The binder, an antibody Fv, covered a surface of helix, strand and loop on a pentapeptide repeat-containing protein from Cyanophyceae. This surface ran from a partly hydrophobic patch near the N-terminus, across several glutamates, to a cluster of basic residues near the C-terminus. Structures and changes in binding all came from computer prediction, and nothing was measured at the bench.

Target sequence, possibly one domain of the protein: MDVEEFFRRYEAGERDFSGVDLSGANLEGVVLEDVNFVGADLSGASLCEASLNRVDLSKAELSGASFSEAGLVEVNLTGAILTNTFFGEPCMRRVNLTRVDLSEVNILWIENERRIKGIILCDTTMPDGTIRNDHCI

Starting Fv: VH: EVQLVESGGGLVQPDGSLRLSCAVSGYSSIYSRVMNWIRQTPGKGLEWVASVDYKDEKYYNPSVKGRITISRDGSKNTFYLQMNSLRAEDTAVYYCAKLHSREGFTRFNVWGQGTLVTVSS VL: DIQLTQSPSSLSASVGDRVTITCRASKSLIYDDDDALNWYQQKPGRAPKLLIYAADELDSGVPSRFSGSGSGTDFTLTISSLQPEDFATYYCQQLLDPPSTFGQGTKVEIK

Here is the predicted structure of the unmutated complex.
């Protein structure tokens, strides 16, 4: 699906984009709400300065994607693939990182309590190889 | 990289009309984006004029309500400011400005170069 | 509307001076745990440039001699060691309540 078609459908009220191929898409500065991206391919996409609110990215392919200065609120990243994914200085509130492998992600931002609130670490692999289970239910 | 270029300013008589354009580059689409118009007068400084949000809802400063309309054309990646019933107090440099919006971290992080509107007396 | 009052309206300073500019809001700007107050720099004939957002967060690429402080209704922009390129007008802005409003500006001039 090209980006122009995605925006046309989104503006028309569609919210289910599960499994969509948006690899390499320029989504810089987008504001998206209530979107289903389960299993979507966003590899290499630019989401710099994006605002994602109530977005399901579980099992999404995000390898090489950029979230530099993005805001993620109530975003589900359960099982998402984050190989070489760049976050920069993200803002996160209630983001689910269950079963995410962060070994190739710079996680210095995770300690920023002003910008990062309410993340869920469950079966989450950290850069040092340890597994965090802080918030398992 | 997002860049903004305003155009359409000029000299206009009182009670006249003018349409300003803000051409946007760096976005794949201007839909689901927020854009603002801000003006600056020599005596009053910076004043927010109008916004269009990501849901295409439009907001106006009460000082211009009923005389100014913000809009967009996605086929041209352009935002517009239609200005009617112009008064001397509308003489200003008009900027479009990109909003980077998160709860508590909202700011205008990219501005155009501005376009001058002069309402002659 | 939320009124923003800057002090001073203008000042003269020399290169190397510490400069302090204040912004007072007619209403608390706290939203959640952060303040909805920004600072901009503007040079003649140029558009405003973002320096600081959320009262104390430095925008990317802004020199570390700039800092913001304060909370609620009283805010300060500080330039720790004024450089030749810092002679400009500085504006605070609130984005808590529509309409968004700006301070009247503080012009920093060469002494």
């Amino acid at each position: 699906m090209d980006v122009e078609e995605f925006f046309r459908r989104y503006e028309a009220g569609e919210r289910d984009f599960s499994g969509v191929d948006l690899s390499g898409a320029n989504l810089e500065g987008v504001v998206l709400e209530d979107v289903n991206f389960v299993g979507a391919d966003l590899s290499g996409a630019s989401l710099c300065e994006a605002s994602l609110n109530r977005v399901d990215l579980s099992k999404a392919e995000l390898s090489g994607a950029s979230f530099s200065e993005a805001g993620l609120v109530e975003v589900n990243l359960t099982g998402a693939i984050l190989t070489n994914t760049f976050f920069g200085e993200p803002c996160m509130r209630r983001v689910n990182l269950t079963r995410v492998d962060l070994s190739e992600v710079n996680i210095l931002w995770i300690e920023n309590e002003r910008r990062i609130k309410g993340i869920i670490l469950c079966d989450t692999t950290m850069p040092d190889g340890t597994i965090r289970n802080d918030h398992c239910i | 990289e997002v860049q903004l270029v305003e155009s359409g300013g000029g000299l206009v008589q009182p009670d006249g009309s003018l349409r300003l354009s803000c051409a946007v580059s760096g976005y794949s689409s201007i839909y689901s984006r927020v854009m603002n118009w801000i003006r600056q007068t020599p005596g009053k400084g910076l004043e927010w004029v109008a916004s269009v949000d990501y849901k295409d809802e439009k907001y106006y400063n009460p000082s211009v309500k009923g005389r100014i309309t913000i809009s967009r054309d996605g086929s041209k990646n352009t935002f517009y400011l239609q200005m009617n019933s112009l008064r001397a107090e509308d003489t200003a440099v008009y900027y479009c400005a990109k909003l980077h919006s998160r709860e508590g971290f909202t700011r205008f992080n990219v501005w155009g170069q501005g376009t001058l509107v002069t309402v002659s007396s | 509307d939320i009124q923003l009052t800057q002090s001073p309206s203008s000042l003269s300073a020399s290169v190397g001076d510490r400069v302090t500019i204040t912004c007072r809001a007619s209403k608390s700007l706290i939203y959640d745990d952060d303040d909805a107050l920004n600072w901009y720099q503007q040079k003649p004939g140029r558009a405003p440039k973002l320096l600081i957002y959320a009262a104390d967060e430095l925008d990317s690429g802004v020199p570390s001699r700039f800092s913001g402080s304060g909370s609620g209704t009283d805010f300060t922009l500080t330039i720790s060691s004024l450089q030749p390129e810092d002679f400009a007008t500085y504006y605070c802005q609130q984005l808590l309540d529509p309409p968004s409003t700006f301070g009247q500006g503080t012009k920093v001039e060469i002494k």

Residues are numbered sequentially along each chain. Those marked heavy or light belong to the binder, as do all mutations, and the rest belong to the target.

In the starting model, CDR-H1 lay across Val3, Phe7, Glu11 and the stretch from Asn26 to Val31, with CDR-H2 beside it at Glu33. CDR-H3 reached Glu49, Glu69, Cys91 and Arg93, while acidic light chain residues faced Arg114 and Arg115. Each variant was compared with the parent sequence, the best design up to that point.

## Variant 1: heavy R33Y/Y54F

With heavy R33Y/Y54F, computed binding went down. Heavy Arg33 in CDR-H1 had hydrogen-bonded to the Glu28 backbone and rested against Gly29 and Val30. Heavy Tyr54 in CDR-H2 had touched Val31 and hydrogen-bonded to Glu33, which phenylalanine, lacking a hydroxyl, cannot do. The variant could not be placed reliably on the target, and either mutation may have been responsible.

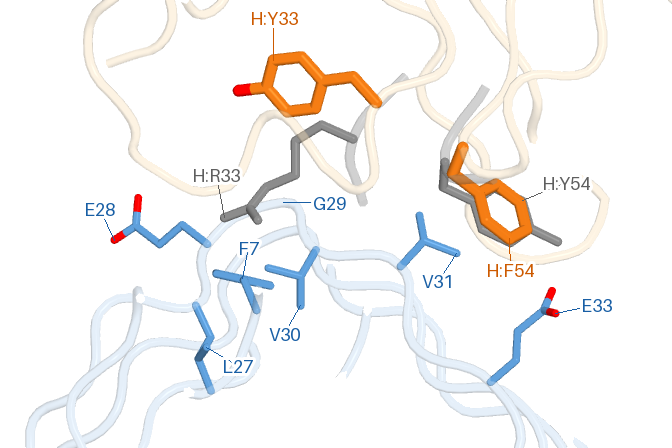
Heavy R33Y/Y54F near Glu28, Val30, Val31 and Glu33, with old side chains gray, new ones orange and target residues blue. Each close-up shows one of several predicted models, with close polar atoms joined by dashes; the description keeps to bonds found in a majority of the models.

## Variant 2: heavy Y31N

Heavy Y31N was expected to hurt binding badly. In the parent sequence, this CDR-H1 tyrosine leaned on Glu11 in the helical region. The model with asparagine was too uncertain to show contacts, but a small polar amide may have been a poor substitute for the ring's broad packing surface.

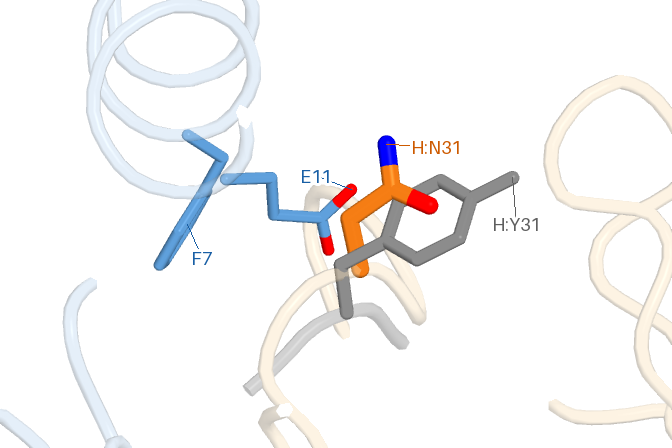
Heavy Y31N beside Phe7 and Glu11.

## Variant 3: heavy R33G

The heavy R33G variant was expected to be a much weaker binder. Glycine removed the side chain that had lain along Gly29 and Val30 and reached the Glu28 backbone, and no dependable binding arrangement emerged. Losing that reach, perhaps together with added flexibility in CDR-H1, could explain the drop.

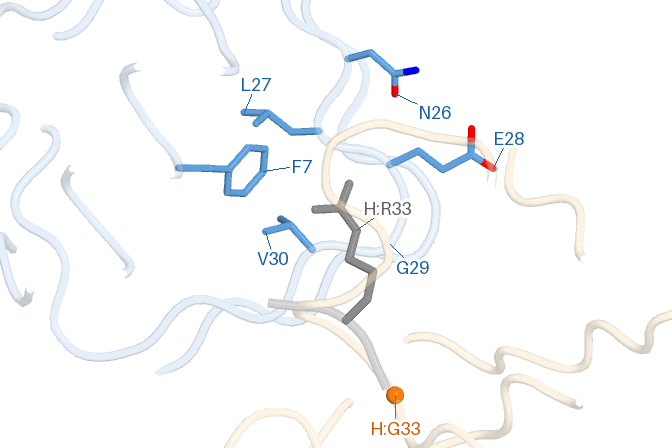
Heavy R33G laid onto the earlier design's pose, near Glu28, Gly29 and Val30.

## Variant 4: heavy Y54H/light D34I

Heavy Y54H/light D34I sent computed binding sharply up. The smaller ring of heavy His54 kept the Val31 contact and a hydrogen bond to Glu33. In CDR-L1, light Ile34 gave up the aspartate's salt bridge and only grazed Arg114. Elsewhere, heavy Arg102 gained a salt bridge and a backbone hydrogen bond with Glu69, suggesting that CDR-H3 had settled more closely. The credit could not be split between the mutations, and both entered the parent sequence.

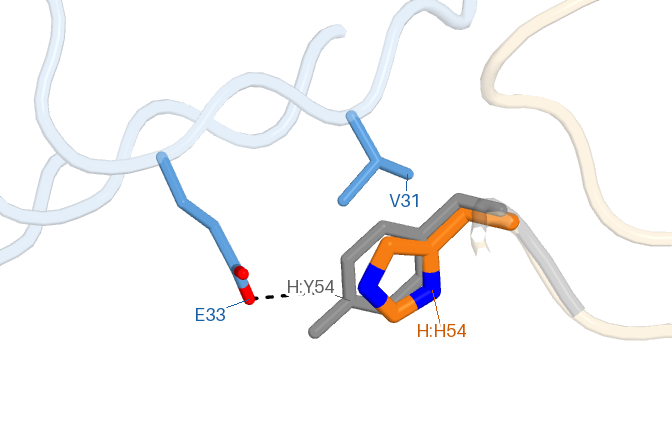
Heavy Y54H beside Val31 and Glu33.

## Variant 5: heavy S32F/E103F

The heavy S32F/E103F pair was computed to be unfavorable. Heavy Ser32 had hydrogen-bonded to Glu11 and paired backbone to backbone with Val31, whereas the phenylalanine lay against Phe7 and Tyr10. In CDR-H3, heavy Phe103 kept the glutamate's contacts with Val73, Cys91 and Arg93 and added Met92, but heavy Arg102 lost its bond to the Glu89 backbone. The extra hydrophobic contact apparently did not repay the lost hydrogen bonds.

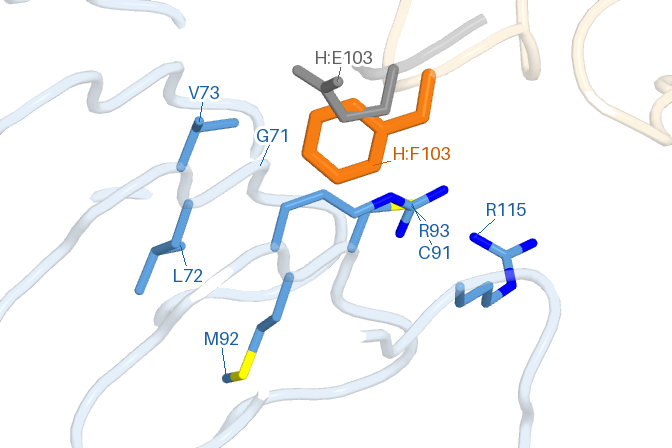
Heavy E103F among Val73, Cys91, Met92 and Arg93.

## Variant 6: heavy S28P

Heavy S28P lowered computed binding. The CDR-H1 serine had touched Val3 and hydrogen-bonded to the Asn26 backbone. Proline nestled against Val3, Phe7 and Asn26 without that bond. Its ring also restricts the backbone, which may have suited this loop poorly despite the wider contact.

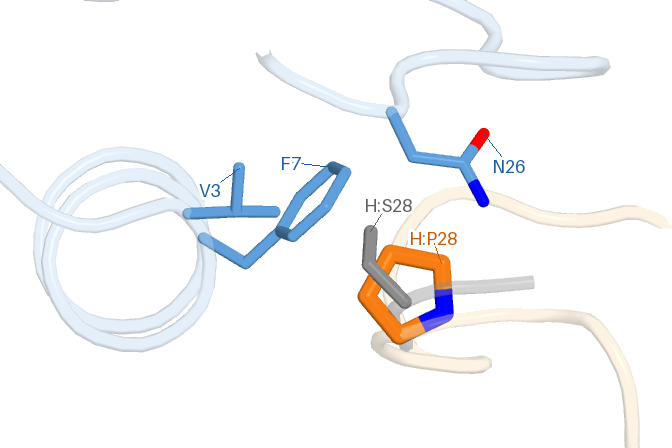
Heavy S28P with Val3, Phe7 and Asn26.

## Variant 7: heavy Y27K/light I34W

Computed binding fell steeply with heavy Y27K/light I34W. Heavy Tyr27 in CDR-H1 had rested on Glu28, and light Ile34 had only brushed Arg114. Although lysine offered a charge complementary to Glu28, the prediction found no convincing placement. The missing tyrosine ring, the bulky new tryptophan or both could have been the cause.

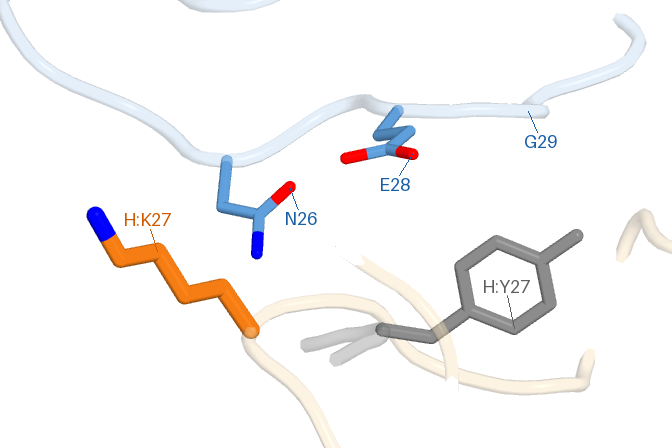
Heavy Y27K laid onto the earlier design's pose, near Asn26, Glu28 and Gly29.

## Variant 8: heavy S28A/R33Q

Heavy S28A/R33Q left computed binding about level, and the parent sequence was kept. Heavy Ala28 touched Phe7 in place of Val3 and Asn26. Heavy Gln33 hydrogen-bonded to the backbone of Gly29 instead of Glu28. Several neighboring CDR-H1 contacts, including the backbone pairing with Val31, disappeared, while heavy Arg102 gained bonds to the Glu49 and Ala50 backbones. In this combination, neither the serine hydroxyl nor the arginine charge was essential.

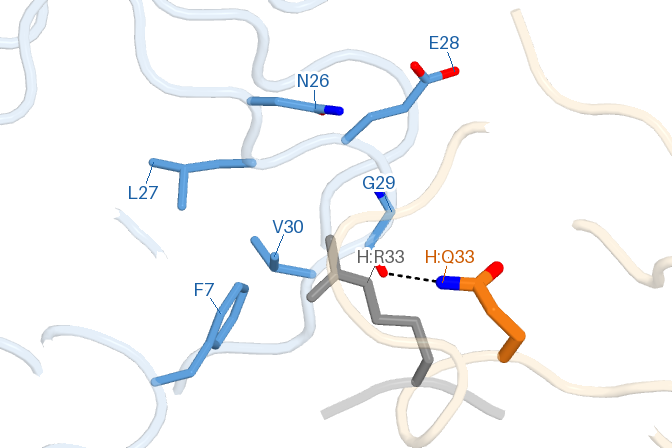
Heavy R33Q near Glu28, Gly29 and Val30.

## Variant 9: heavy Y31P

Heavy Y31P was computed to be strongly unfavorable. It removed the ring that had covered Glu11, and the resulting complex was too uncertain to interpret. Proline offers little reach and has no backbone NH, so it may also have distorted the loop next to heavy Ser32.

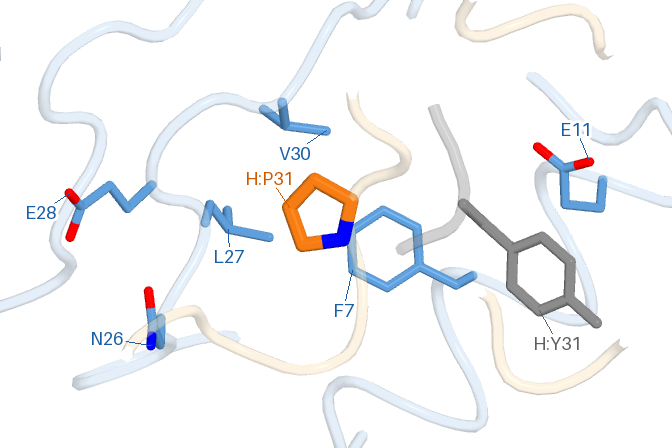
Heavy Y31P laid onto the earlier design's pose, near Phe7, Glu11 and Val30.

## Variant 10: heavy Y27N/K55N

Heavy Y27N/K55N produced what was expected to be a far weaker binder. Heavy Tyr27 had packed against Glu28, and heavy Lys55 in CDR-H2 had formed a salt bridge with Glu33. Short, neutral asparagines supply neither an aromatic face nor a charge, and no reliable complex was predicted. This was another steep drop on replacing heavy Tyr27, though again with a second mutation present.

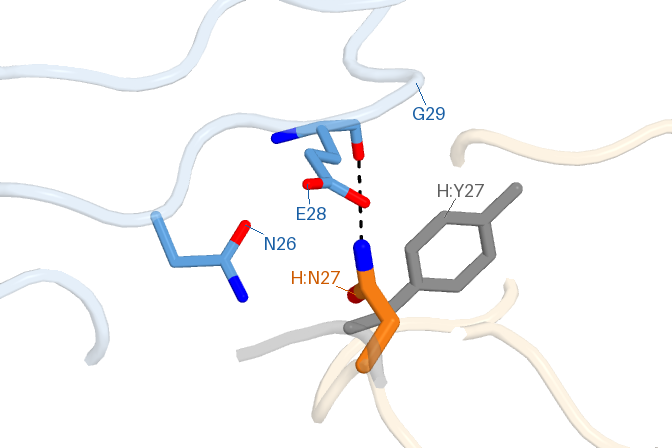
Heavy Y27N beside Asn26, Glu28 and Gly29.

## Variant 11: heavy Y31I

With heavy Y31I, computed binding hardly moved, so the tyrosine stayed. Isoleucine preserved the Glu11 contact and also reached Phe7, while heavy Ser32 gained a hydrogen bond to the Val31 backbone. Set beside the asparagine and proline results, this suggested that the position needed hydrophobic bulk and an unconstrained backbone more than an aromatic ring.

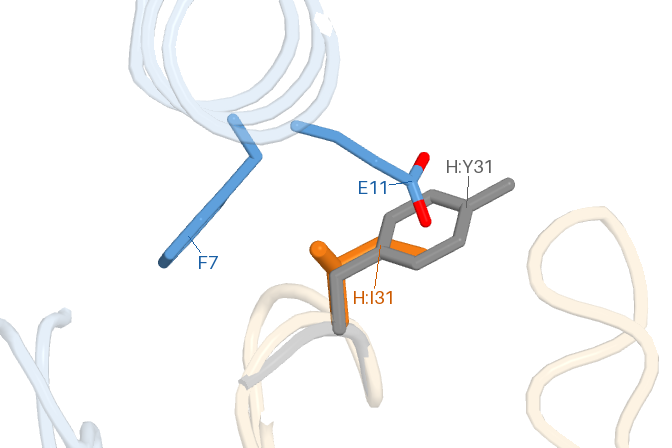
Heavy Y31I with Phe7 and Glu11.

## Variant 12: heavy S29M/light S60G

Heavy S29M/light S60G was expected to hurt binding severely. Heavy Ser29 in CDR-H1 had sat against Phe7, whereas light Ser60 in CDR-L2 had made only glancing contact with Glu69. The variant had no trustworthy placement. Methionine may have been too long for the space beside Phe7, although an effect of the glycine could not be excluded.

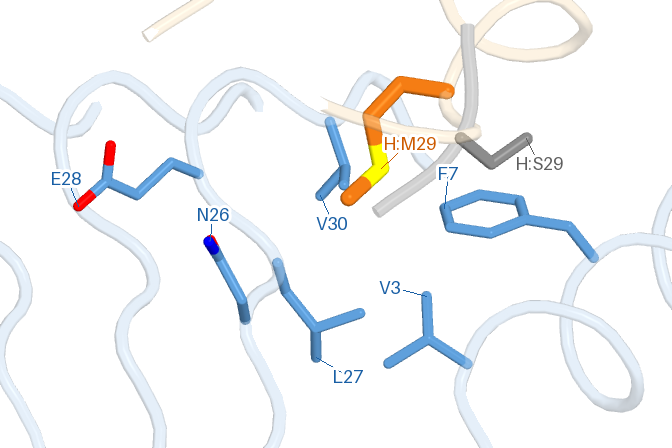
Heavy S29M near Val3, Phe7 and Leu27.

## Variant 13: heavy R102Q

The heavy R102Q variant was expected to be a stronger binder. This CDR-H3 arginine had formed a salt bridge with Glu69, but it also sat close to the positive Arg115. Glutamine gave up the salt bridge and hydrogen-bonded to Arg115. It kept the bonds to the Glu69 and Glu89 backbones, added one to that of Ala70, and still touched Cys91. A neutral amide, able to both donate and accept hydrogen bonds, probably suited this site of mixed charge better. The mutation joined the parent sequence.

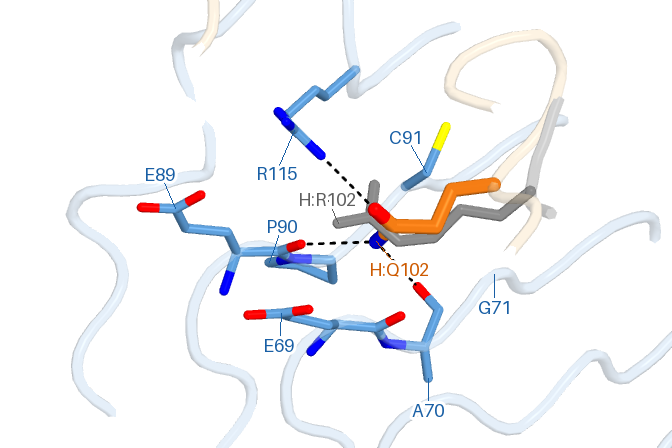
Heavy R102Q among Glu69, Ala70, Glu89, Cys91 and Arg115.

## Variant 14: heavy S28P/S32L

Computed binding declined with heavy S28P/S32L. Heavy Pro28 traded Val3 and Asn26 for Phe7, and heavy Leu32 traded the hydrogen bonds with Glu11 and Val31 for contact with Phe7 and Tyr10. The bond from heavy Gly26 to Asn26 was lost too, as was a salt bridge from framework heavy Arg72 to Glu11. The proline had been unfavorable alone, so the leucine's share was unclear.

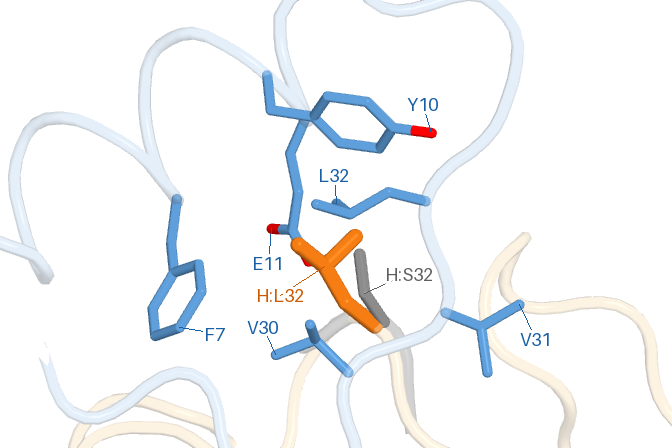
Heavy S32L near Phe7, Tyr10, Glu11 and Val31.

## Variant 15: heavy F105S/light A54L

Heavy F105S/light A54L was computed to be highly unfavorable. Heavy Phe105 in CDR-H3 had packed against Cys91, Arg114 and Arg115, while the serine made no lasting contact. In CDR-L2, light Leu54 formed a backbone hydrogen bond to Arg114, which the alanine had scarcely touched. Heavy Gln102 also lost its bond to Arg115. Aromatic rings pack well against arginines, so removing the phenylalanine was the likelier cause, though it was not tested alone.

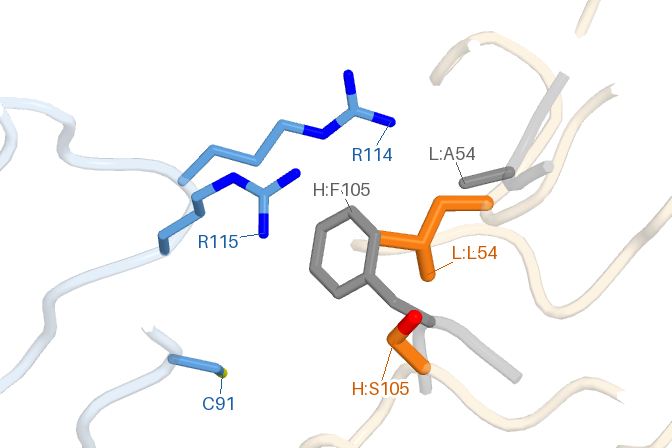
Heavy F105S/light A54L with Cys91, Arg114 and Arg115.

## Variant 16: heavy S32L/R33M

Heavy S32L/R33M brought a large drop in computed binding. Heavy Leu32 lay against Phe7, Tyr10 and Val30 without the serine's hydrogen bonds, and the salt bridge from heavy Arg72 to Glu11 vanished again. Heavy Met33 held none of the arginine's contacts from Glu28 to Val30. Unlike glutamine, methionine cannot donate a side-chain hydrogen bond to this backbone, so the pair probably removed two adjacent polar anchors.

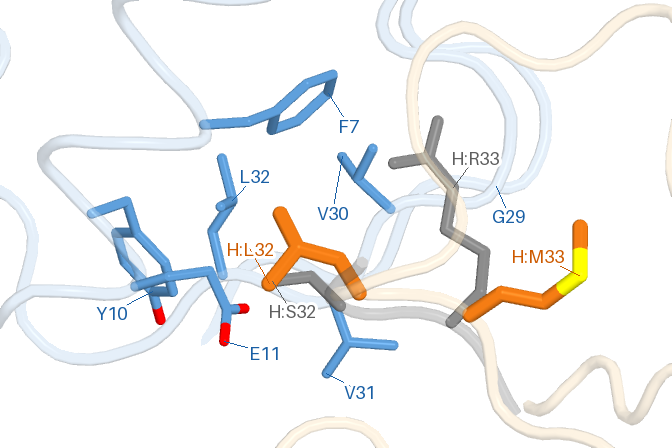
Heavy S32L/R33M near Phe7, Tyr10, Glu11, Gly29 and Val30.

## Variant 17: heavy M35W

Heavy M35W was expected to hurt binding. Neither side chain at this CDR-H1 position made persistent contact with the target. Even so, heavy Tyr27 lost Gly29, and heavy Ser28 lost Val3 and its bond to the Asn26 backbone, while CDR-H3 gained contacts with Glu49 and Ala70. The larger residue may have shifted CDR-H1 from within the antibody.

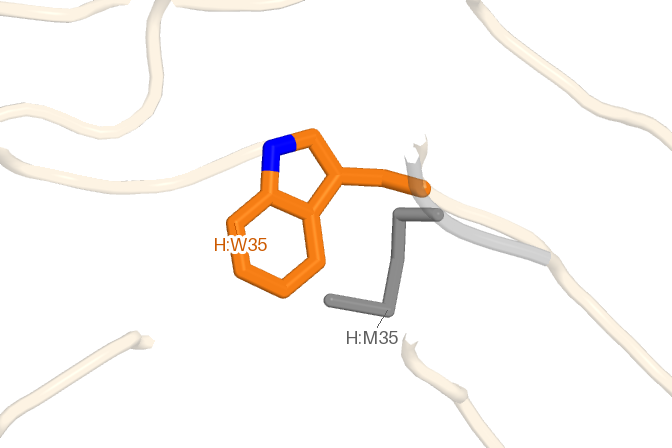
Heavy M35W, with no target residue close enough to be drawn.

## The resulting design

The best design overall was variant 13, carrying heavy Y54H/R102Q and light D34I. Its interface was predicted with confidence, and it was expected to be a much stronger binder than the starting Fv.

Final sequence: VH: EVQLVESGGGLVQPDGSLRLSCAVSGYSSIYSRVMNWIRQTPGKGLEWVASVDHKDEKYYNPSVKGRITISRDGSKNTFYLQMNSLRAEDTAVYYCAKLHSQEGFTRFNVWGQGTLVTVSS VL: DIQLTQSPSSLSASVGDRVTITCRASKSLIYDDIDALNWYQQKPGRAPKLLIYAADELDSGVPSRFSGSGSGTDFTLTISSLQPEDFATYYCQQLLDPPSTFGQGTKVEIK

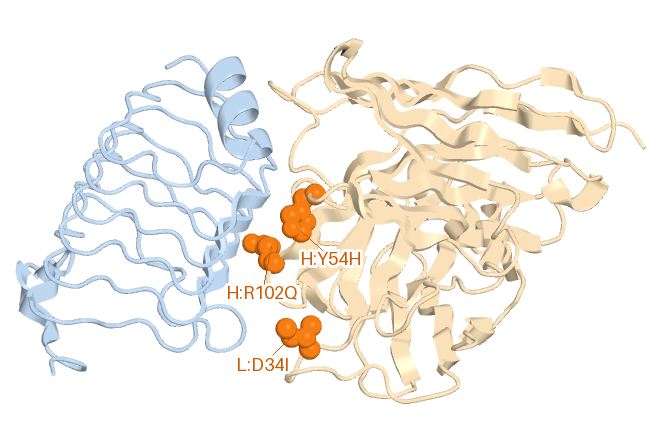
The whole final complex, with the target pale blue, the binder pale orange and side chains that differ from the start as orange spheres.

## What the predictions favored

Along the helical patch and the stretch from Asn26 to Val31, the predictions favored a CDR-H1 close to the original. Heavy position 31 needed bulk against Glu11, from tyrosine or isoleucine, and heavy position 33 did best with a long, flexible hydrogen-bond donor, arginine or glutamine. Judging only from paired mutations, heavy Tyr27 and the small heavy Ser29 and Ser32 were also worth keeping.

Across the glutamates, the favored design placed heavy His54 and Lys55 at Glu33, heavy Lys98 and Asn109 at Glu49, and heavy Arg107 at Glu69, although those last three residues were never varied. Between Glu69 and Arg115, neutral glutamine was preferred to arginine at heavy position 102. Arg114 and Arg115 were met by the ring of heavy Phe105 and the negative charges of light Asp56 and Glu57, with no salt bridge needed from light position 34.

The predictions argued against proline at heavy positions 28 and 31, glycine at 33, tryptophan at 35, and trading CDR-H1 hydrogen bonds for more hydrophobic contact with Phe7 and Tyr10.